# Designing a minibinder against an Actinomycetes thioesterase

The target is a thioesterase from Actinomycetes, or possibly one domain of it.

Target sequence: MSYISLIRPRWSDMDVYGHVNHANMVTLLEEARIPLLFGDAVRAGLTELPKGIVVVKLAVHYRSPIVVSDQDIRVEISLKDLKHASFTLGYRVHSGPAEADKVAVTAETVLAPFDTASERPRRLTEDERAFLEKGFADA

Starting binder sequence: GELVVGDDLSFSEQSALAARALRDNGGRIRVLFRDTRRGRTTFAPWVFRQDARGFFRKKASQDRFFPMPAHVAALFREALAQ

Structure prediction before any mutation:
């Protein structure tokens, strides 16, 4: 069960070899999760989640390069773990837009909600937890 | 000279604009690629050069030019052919 995001890389994402820069790959992962966490979540009434969420841990495996071209990059996002004060997203990044295109990068991020007033981690609410579980249900 | 290229264009369209500007500026041009993602506007500055050996590029902060990747060089050649 995965959320699908199509990302268009730009000249600003490209390295000297014509590939997606390794640091900009991390930025593209962030962009891939935005429609879920800032679009769908807000439409579901979860206005506090996008105000304060931080990456606590990031792991990226660069398995093959992704050429920057006119092709979109398919990013499949799944929920790997759900704890009281954090959740883990897994990413499968394809070299192109289709499900059949090779998976070039895999990654995980641990995300934690953050209280901006206290500057401390906070617990996920019941509604936030339910949204995360439902957001990765079958389409 | 300097050219600003918007991110509302495809990669090949951005490349064609850069290629034509490179030709029109005597084989060297600074191009700012606009990026409006991530909640703000930023610019990625690249410098392009062309000589008898082909097309070259670098990031503006770097001292050394590198050969253009083959697929981008092909886009530049295509744009200059029309």
């Amino acid at each position: 069960m995965s959320y699908i995001s199509l990302i268009r890389p730009r000249w600003s994402d490209m390295d000297v070899y014509g590939h997606v820069n390794h640091a900009n790959m991390v930025t593209l992962l962030e962009e891939a999760r935005i429609p879920l966490l800032f679009g769908d979540a807000v439409r579901a009434g979860l206005t506090e989640l996008p105000k304060g969420i931080v990456v606590v841990k990031l792991a990226v495996h660069y398995r093959s390069p992704i050429v920057v071209s006119d092709q979109d990059i398919r990013v499949e996002i799944s929920l790997k773990d759900l704890k009281h004060a954090s959740f883990t997203l897994g990413y499968r990044v394809h070299s192109g837009p289709a499900e059949a295109d090779k998976v070039a990068v895999t990654a995980e991020t641990v995300l934690a909600p953050f209280d901006t007033a206290s500057e401390r981690p906070r617990r996920l609410t019941e509604d936030e937890r339910a949204f995360l579980e439902k957001g990765f249900a079958d389409a | 000279g300097e050219l600003v290229v918007g991110d509302d264009l495809s990669f090949s369209e951005q490349s064609a604009l850069a290629a034509r500007a490179l030709r029109d500026n005597g084989g060297r041009i600074r191009v700012l690629f606009r990026d409006t993602r991530r909640g703000r506007t930023t610019f990625a500055p690249w410098v392009f050069r062309q000589d008898a050996r082909g097309f070259f590029r670098k990031k503006a902060s770097q001292d050394r030019f590198f050969p253009m990747p083959a697929h981008v060089a092909a886009l530049f050649r295509e744009a200059l052919a029309q």

All structures and effects described here come from computer prediction, not measurement, and real binding may differ.

## The outskirts of the interface

The first variant, K59E, is predicted to leave binding essentially unchanged. The binder's K59, on strand 4, only grazes target M14, and glutamate makes no lasting contact. Reversing the charge of so lightly engaged a residue seems to matter little, and the starting sequence remains the working design.

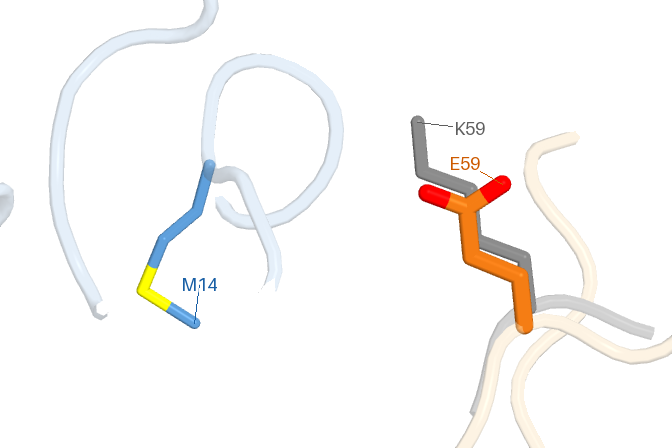
The binder's K59E mutation beside target M14, with the old side chain in gray, the new one in orange and the target in blue. Here and below, any dashes link polar atoms that lie close in one sampled model; the description keeps to bonds found in a majority of the models.

L9Q is also neutral for predicted binding and is set aside. In the loop before the binder's helix 1, leucine brushes target R8, whereas glutamine forms a backbone hydrogen bond to it. An extra hydrogen bond is not automatically a gain, perhaps because exposed polar groups already bond to water.

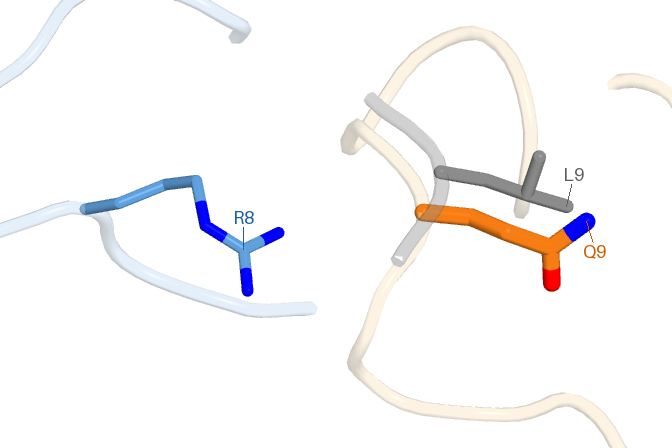
L9Q with target R8.

F66Y is predicted to improve binding and enters the working design. The added hydroxyl makes this binder loop residue more polar, and the ring gives up its contact with target V16. Elsewhere, binder Q14 gains a hydrogen bond to the backbone of target W11, and binder W46 settles against target D15. The benefit may therefore be indirect, since the contacts at position 66 do not explain it.

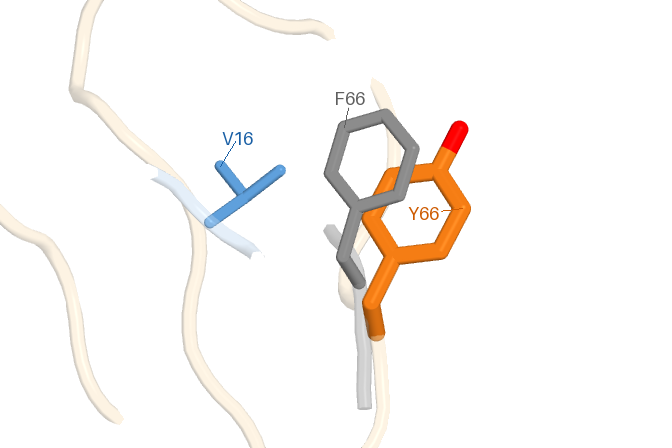
F66Y with target V16.

A73S makes no appreciable difference to predicted binding and is not kept. Neither alanine nor serine at this position in the binder's helix 2 engages the target.

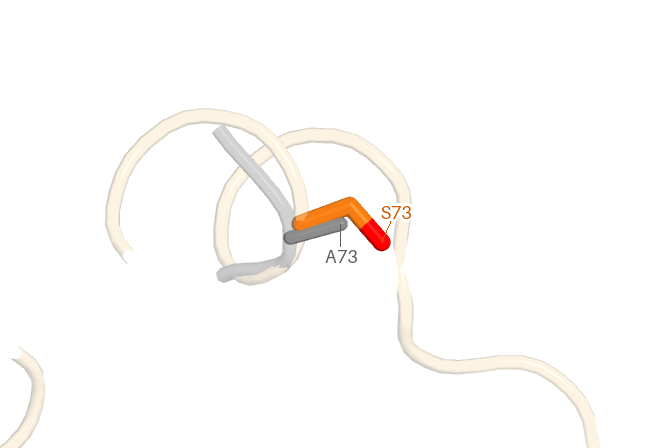
A73S, with no target residue near enough to be drawn.

## Around target W11 and the V67–D70 loop

The next variant combines D7Q, D8Q, W46F and P69T, and is predicted to impair binding severely. On the binder's strand 3, W46 lies against target W11, D15 and V16, but the smaller phenylalanine reaches only W11. Binder P69 rests on target Y17 and G18, which threonine hardly meets, and binder H71 loses target V67. In the binder's first loop, Q7 trades a backbone hydrogen bond to target R8 for packing against R10, while Q8 loses a faint contact with R8. Reduced packing at positions 46 and 69 is a plausible cause, although no single mutation can be blamed. All four are discarded.

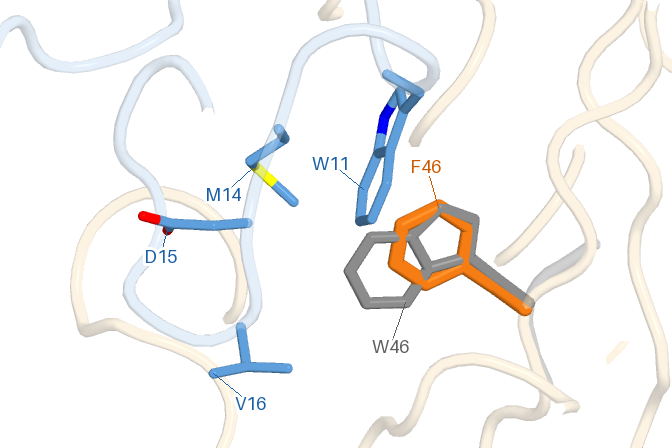
W46F with target W11, M14, D15 and V16.

With H71V, the prediction is that binding is impaired, so histidine stays. From the binder's helix 2, it leans on target V67 and hydrogen bonds to the backbone of V68. Valine is shorter, has no polar side-chain atoms and only skims both residues. Binder Q14 also loses its bond to target W11. Position 71 appears to need both reach and a hydrogen-bonding group.

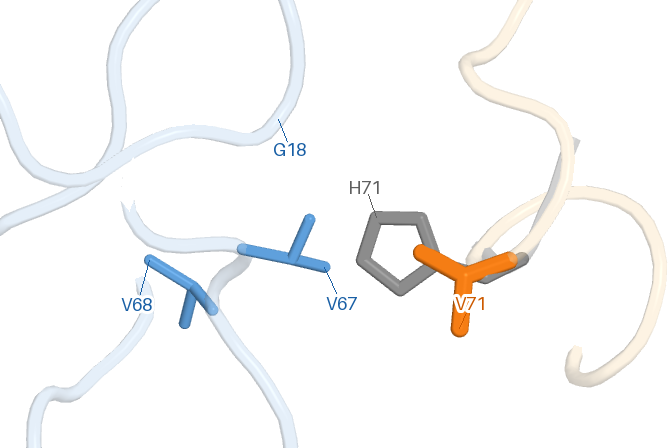
H71V with target G18, V67 and V68.

F11L is predicted to impair binding and is rejected. F11, in the binder's helix 1, spans target W11, M14, V68 and S69. Leucine keeps the backbone hydrogen bond to target D70 and adds packing there, but no longer reaches M14. A broad aromatic ring probably fills this largely nonpolar site better than a smaller branched chain.

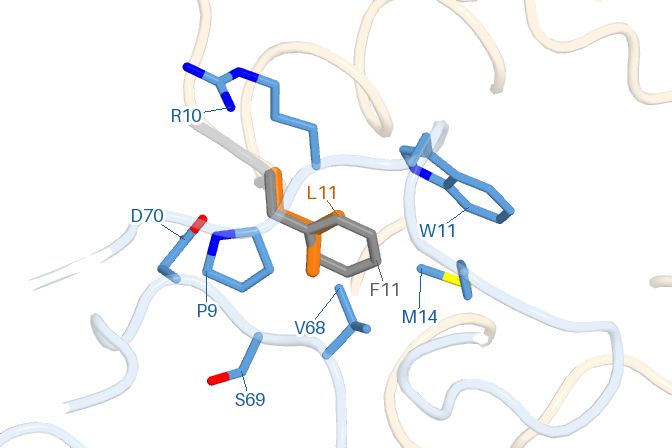
F11L with target W11, M14, V68, S69 and D70 among the surrounding residues.

## The charged surface near target R10

Predicted binding holds steady with S10A, which is not adopted. Serine and alanine in this binder loop both sit at the fringe of target R8 and D70, so the hydroxyl seems dispensable. Binder D7 gains a backbone hydrogen bond to target R10 and binder R38 loses a salt bridge with target E30, with no evident net effect.

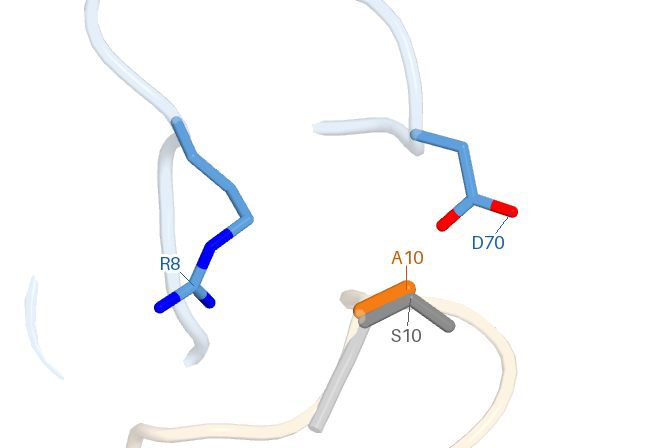
S10A with target R8 and D70.

Together, D8Y, S10N, R37H and F76A are predicted to impair binding greatly. On the binder's strand 2, R37 forms salt bridges with target D13 and E31, despite lying near the positive R10. Histidine, shorter and mostly uncharged, replaces them with packing against E31 and I34. Binder Y8 remains marginal, N10 meets target D70, and A76 loses the phenylalanine's light contact with target W11. Binder D35 gains a salt bridge with target R10, but binder Q14 loses its bond to target W11. The lost arginine salt bridges are a likely contributor, though the variant does not isolate them. The working design is unchanged.

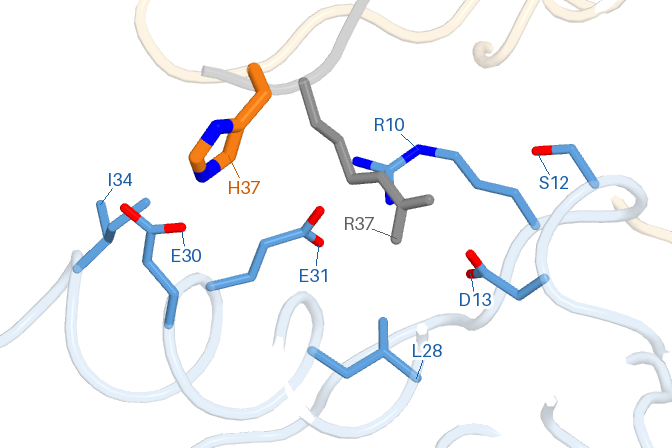
R37H with nearby target residues, including R10, D13, E31 and I34.

## The W11–V16 stretch of the target

R57M is predicted to improve binding greatly and joins F66Y in the working design. The arginine on the binder's strand 4 touches target V16 and hydrogen bonds to its backbone. Methionine gives up that bond but contacts both V16 and W11, and binder Y66 comes to rest against V16 too. Binder Q14 loses its bond to target W11. The likely lesson is that a nonpolar chain suits this hydrophobic patch better than a charged group, which is costly to withdraw from water.

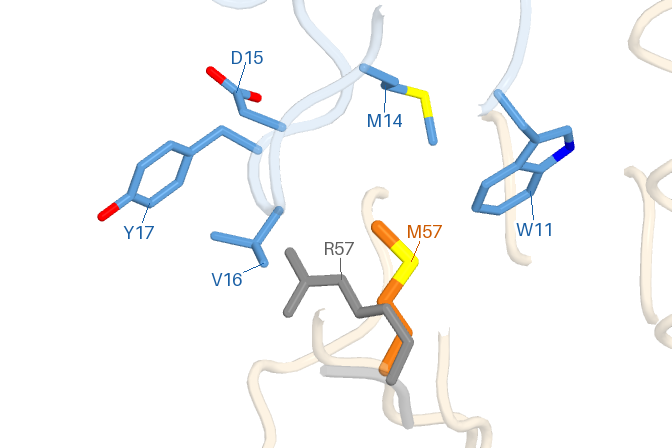
R57M with target W11, M14, D15, V16 and Y17.

The combination of G6N, S15T, D35L and Q50R is predicted to improve binding further, and all four are carried forward. Binder D35, on strand 2, hydrogen bonds to target S12 but sits near the similarly negative D13. Leucine removes both the bond and the possible repulsion, and lies against R10 and S12. In helix 1, T15 keeps the serine's hydrogen bond to target W11 and adds packing. Positions 6 and 50 stay out of contact. Meanwhile, the backbone hydrogen bonds of binder D7 and L9 shift from target R8 to R10, which binder Q14 now also bonds to. D35L offers an appealing explanation, but the credit belongs to the set.

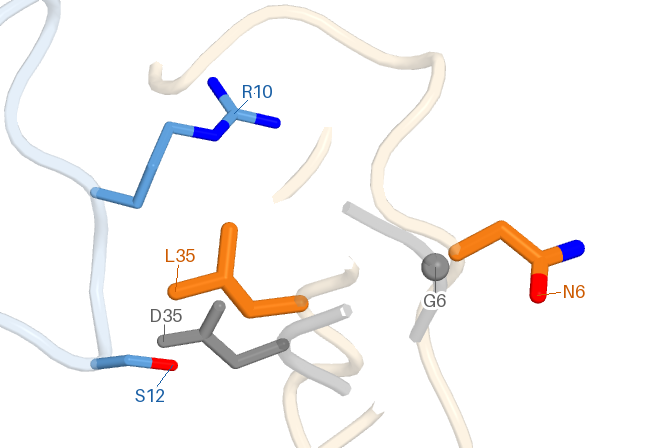
D35L and G6N, with target R10 and S12.

Q62M has little effect on predicted binding and is left out. Methionine turns this binder loop's glancing contact with target V16 into a firmer one. Binder W46, M57 and Y66 already meet that valine, so there may be little left to gain.

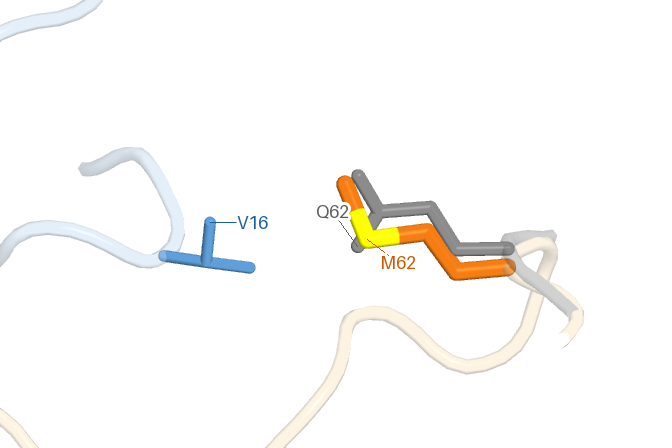
Q62M with target V16.

A variant carrying F11L, F33M, A44Q and K58Q is predicted to impair binding sharply and is dropped. Binder L11 keeps target W11 and S69 and its backbone bond to D70, but loses packing with M14, V68 and D70. M33 still meets target W11, Q44 adds a hydrogen bond to the backbone of target S12, and Q58 loses a slight contact with target V16. The hydrogen bonds from binder D7, L9 and Q14 to target R10 disappear, although binder R37 gains a salt bridge with target E31. F11L was unfavorable alone and probably contributes, but the others' shares are unknown.

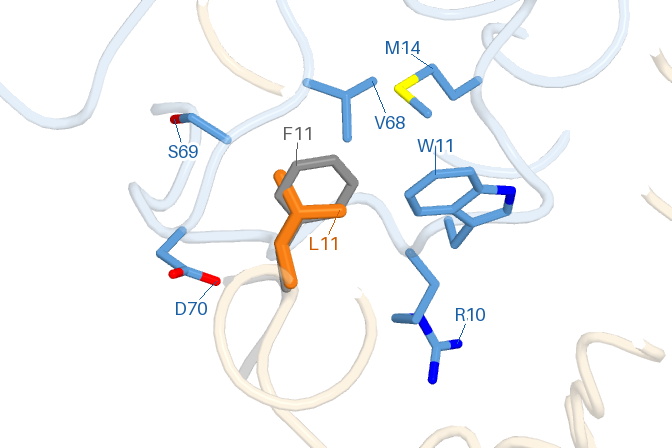
F11L with target R10, W11, M14, V68, S69 and D70.

N6G, L32R, M57I and Y66F together leave predicted binding about the same, and none is kept. Binder positions 6 and 32 remain out of contact, and F66 meets target V16 as tyrosine does. I57 retains target W11 but not V16, while binder Q14 loses its bond to target R10. Unless the mutations offset each other, position 57 accepts another nonpolar side chain, and the hydroxyl at 66 is not essential in this setting.

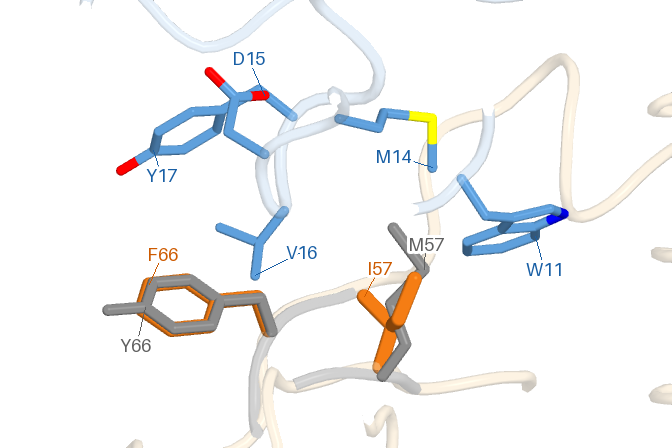
M57I and Y66F with target W11, M14, D15, V16 and Y17.

## The R10–S12 segment of the target

D7V is predicted to impair binding, and aspartate is retained. Valine in this binder loop rests against target R10 in place of the backbone hydrogen bond. Binder L9 and Q14 also lose their bonds to R10, and binder T15 loses packing with target W11. New salt bridges from binder R37 to target E30 and E31, and a bond from binder Q14 to target W11, do not compensate. Aspartate may help position the loop beside the positive arginine.

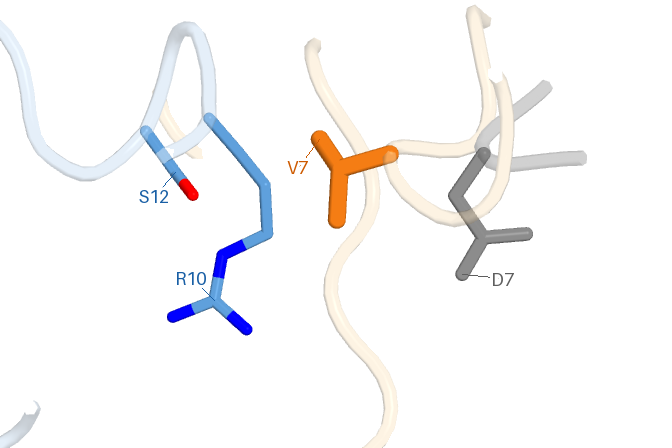
D7V with target R10 and S12.

Reversing an earlier mutation with T15S leaves predicted binding much as it is, so threonine stays. Serine preserves the hydrogen bond to target W11 but loses the packing, and binder Q14 lets go of target R10. The methyl group thus seems to add little, suggesting that S15T was not the main source of the earlier gain.

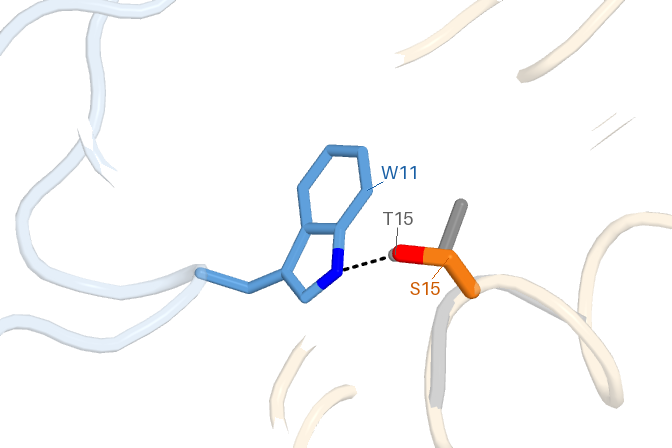
T15S with target W11.

For F33V, the prediction is a large impairment of binding, and the mutation is rejected. Both side chains, on the binder's strand 2, contact target W11, but valine offers much less surface. Binder D7, L9 and Q14 lose their hydrogen bonds to target R10, and binder R37 moves near that positive residue while gaining a salt bridge with target E31. The same losses occur in the variant containing F33M, suggesting that phenylalanine both cradles W11 and supports the neighboring contacts.

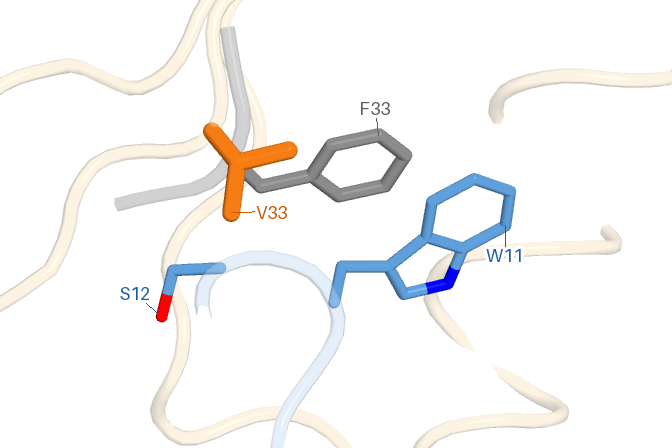
F33V with target W11 and S12.

A44Y is predicted to impair binding and is not kept. Alanine and tyrosine on the binder's strand 3 both lie against target S12. Binder Q14 loses its bond to target R10, but that also happens in neutral variants, so the contacts do not explain the result. The large ring may simply crowd a site suited to a methyl group.

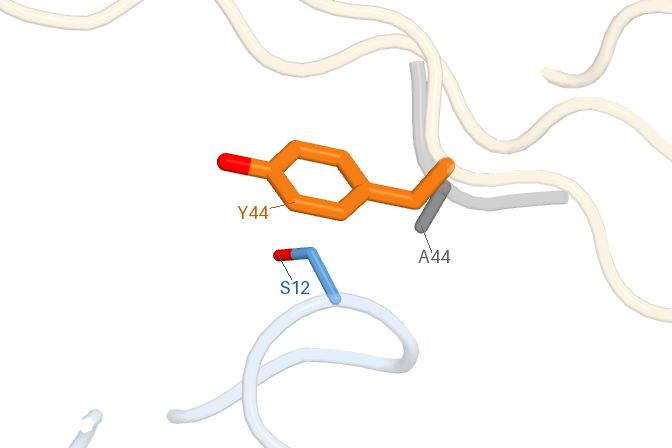
A44Y with target S12.

## What the target asks of a binder

The best design carries G6N, S15T, D35L, Q50R, R57M and F66Y. Its interface is modelled with confidence, and it is predicted to bind far better than the starting design.

Final binder sequence: GELVVNDDLSFSEQTALAARALRDNGGRIRVLFRLTRRGRTTFAPWVFRRDARGFFMKKASQDRFYPMPAHVAALFREALAQ

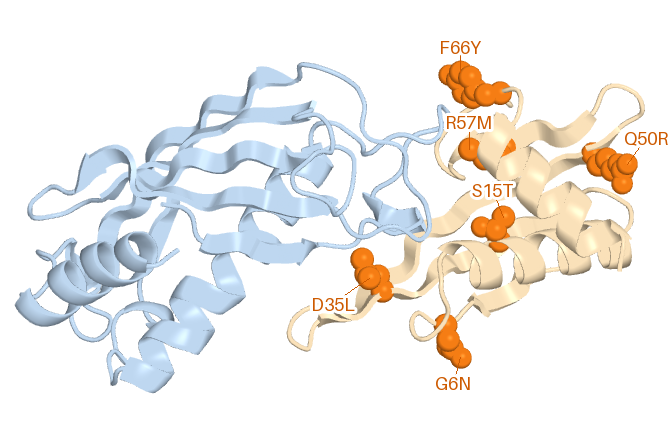
The final complex, with the target in pale blue, the binder in pale orange and side chains that differ from the start as orange spheres.

Above all, the predictions favor a nonpolar enclosure for target W11 and neighboring M14 and V16. The binder supplies it with phenylalanines at 11 and 33 and a hydrophobic residue such as methionine at 57, joined by W46, F48 and V72. W46 and P69, which covers target Y17 and G18, look worth keeping, although they are changed only as part of a group.

Around this core, the predictions favor well-placed polar groups on the binder: histidine at 71 for the backbone of target V68, and aspartate at 7 in the loop that bonds to target R10. Serine and threonine serve equally at 15, while binder S12, which is never varied, bonds to target D70. Evidence from combined mutations also supports arginine at 37 facing target D13 and E31, and leucine over aspartate at 35.

The changes to avoid are smaller side chains at binder positions 11, 33 and 71, valine at 7, arginine at 57 and a bulky ring at 44. The substitutions tried alone at peripheral positions 9, 10, 59, 62 and 73 bring no predicted benefit, even when they add a contact.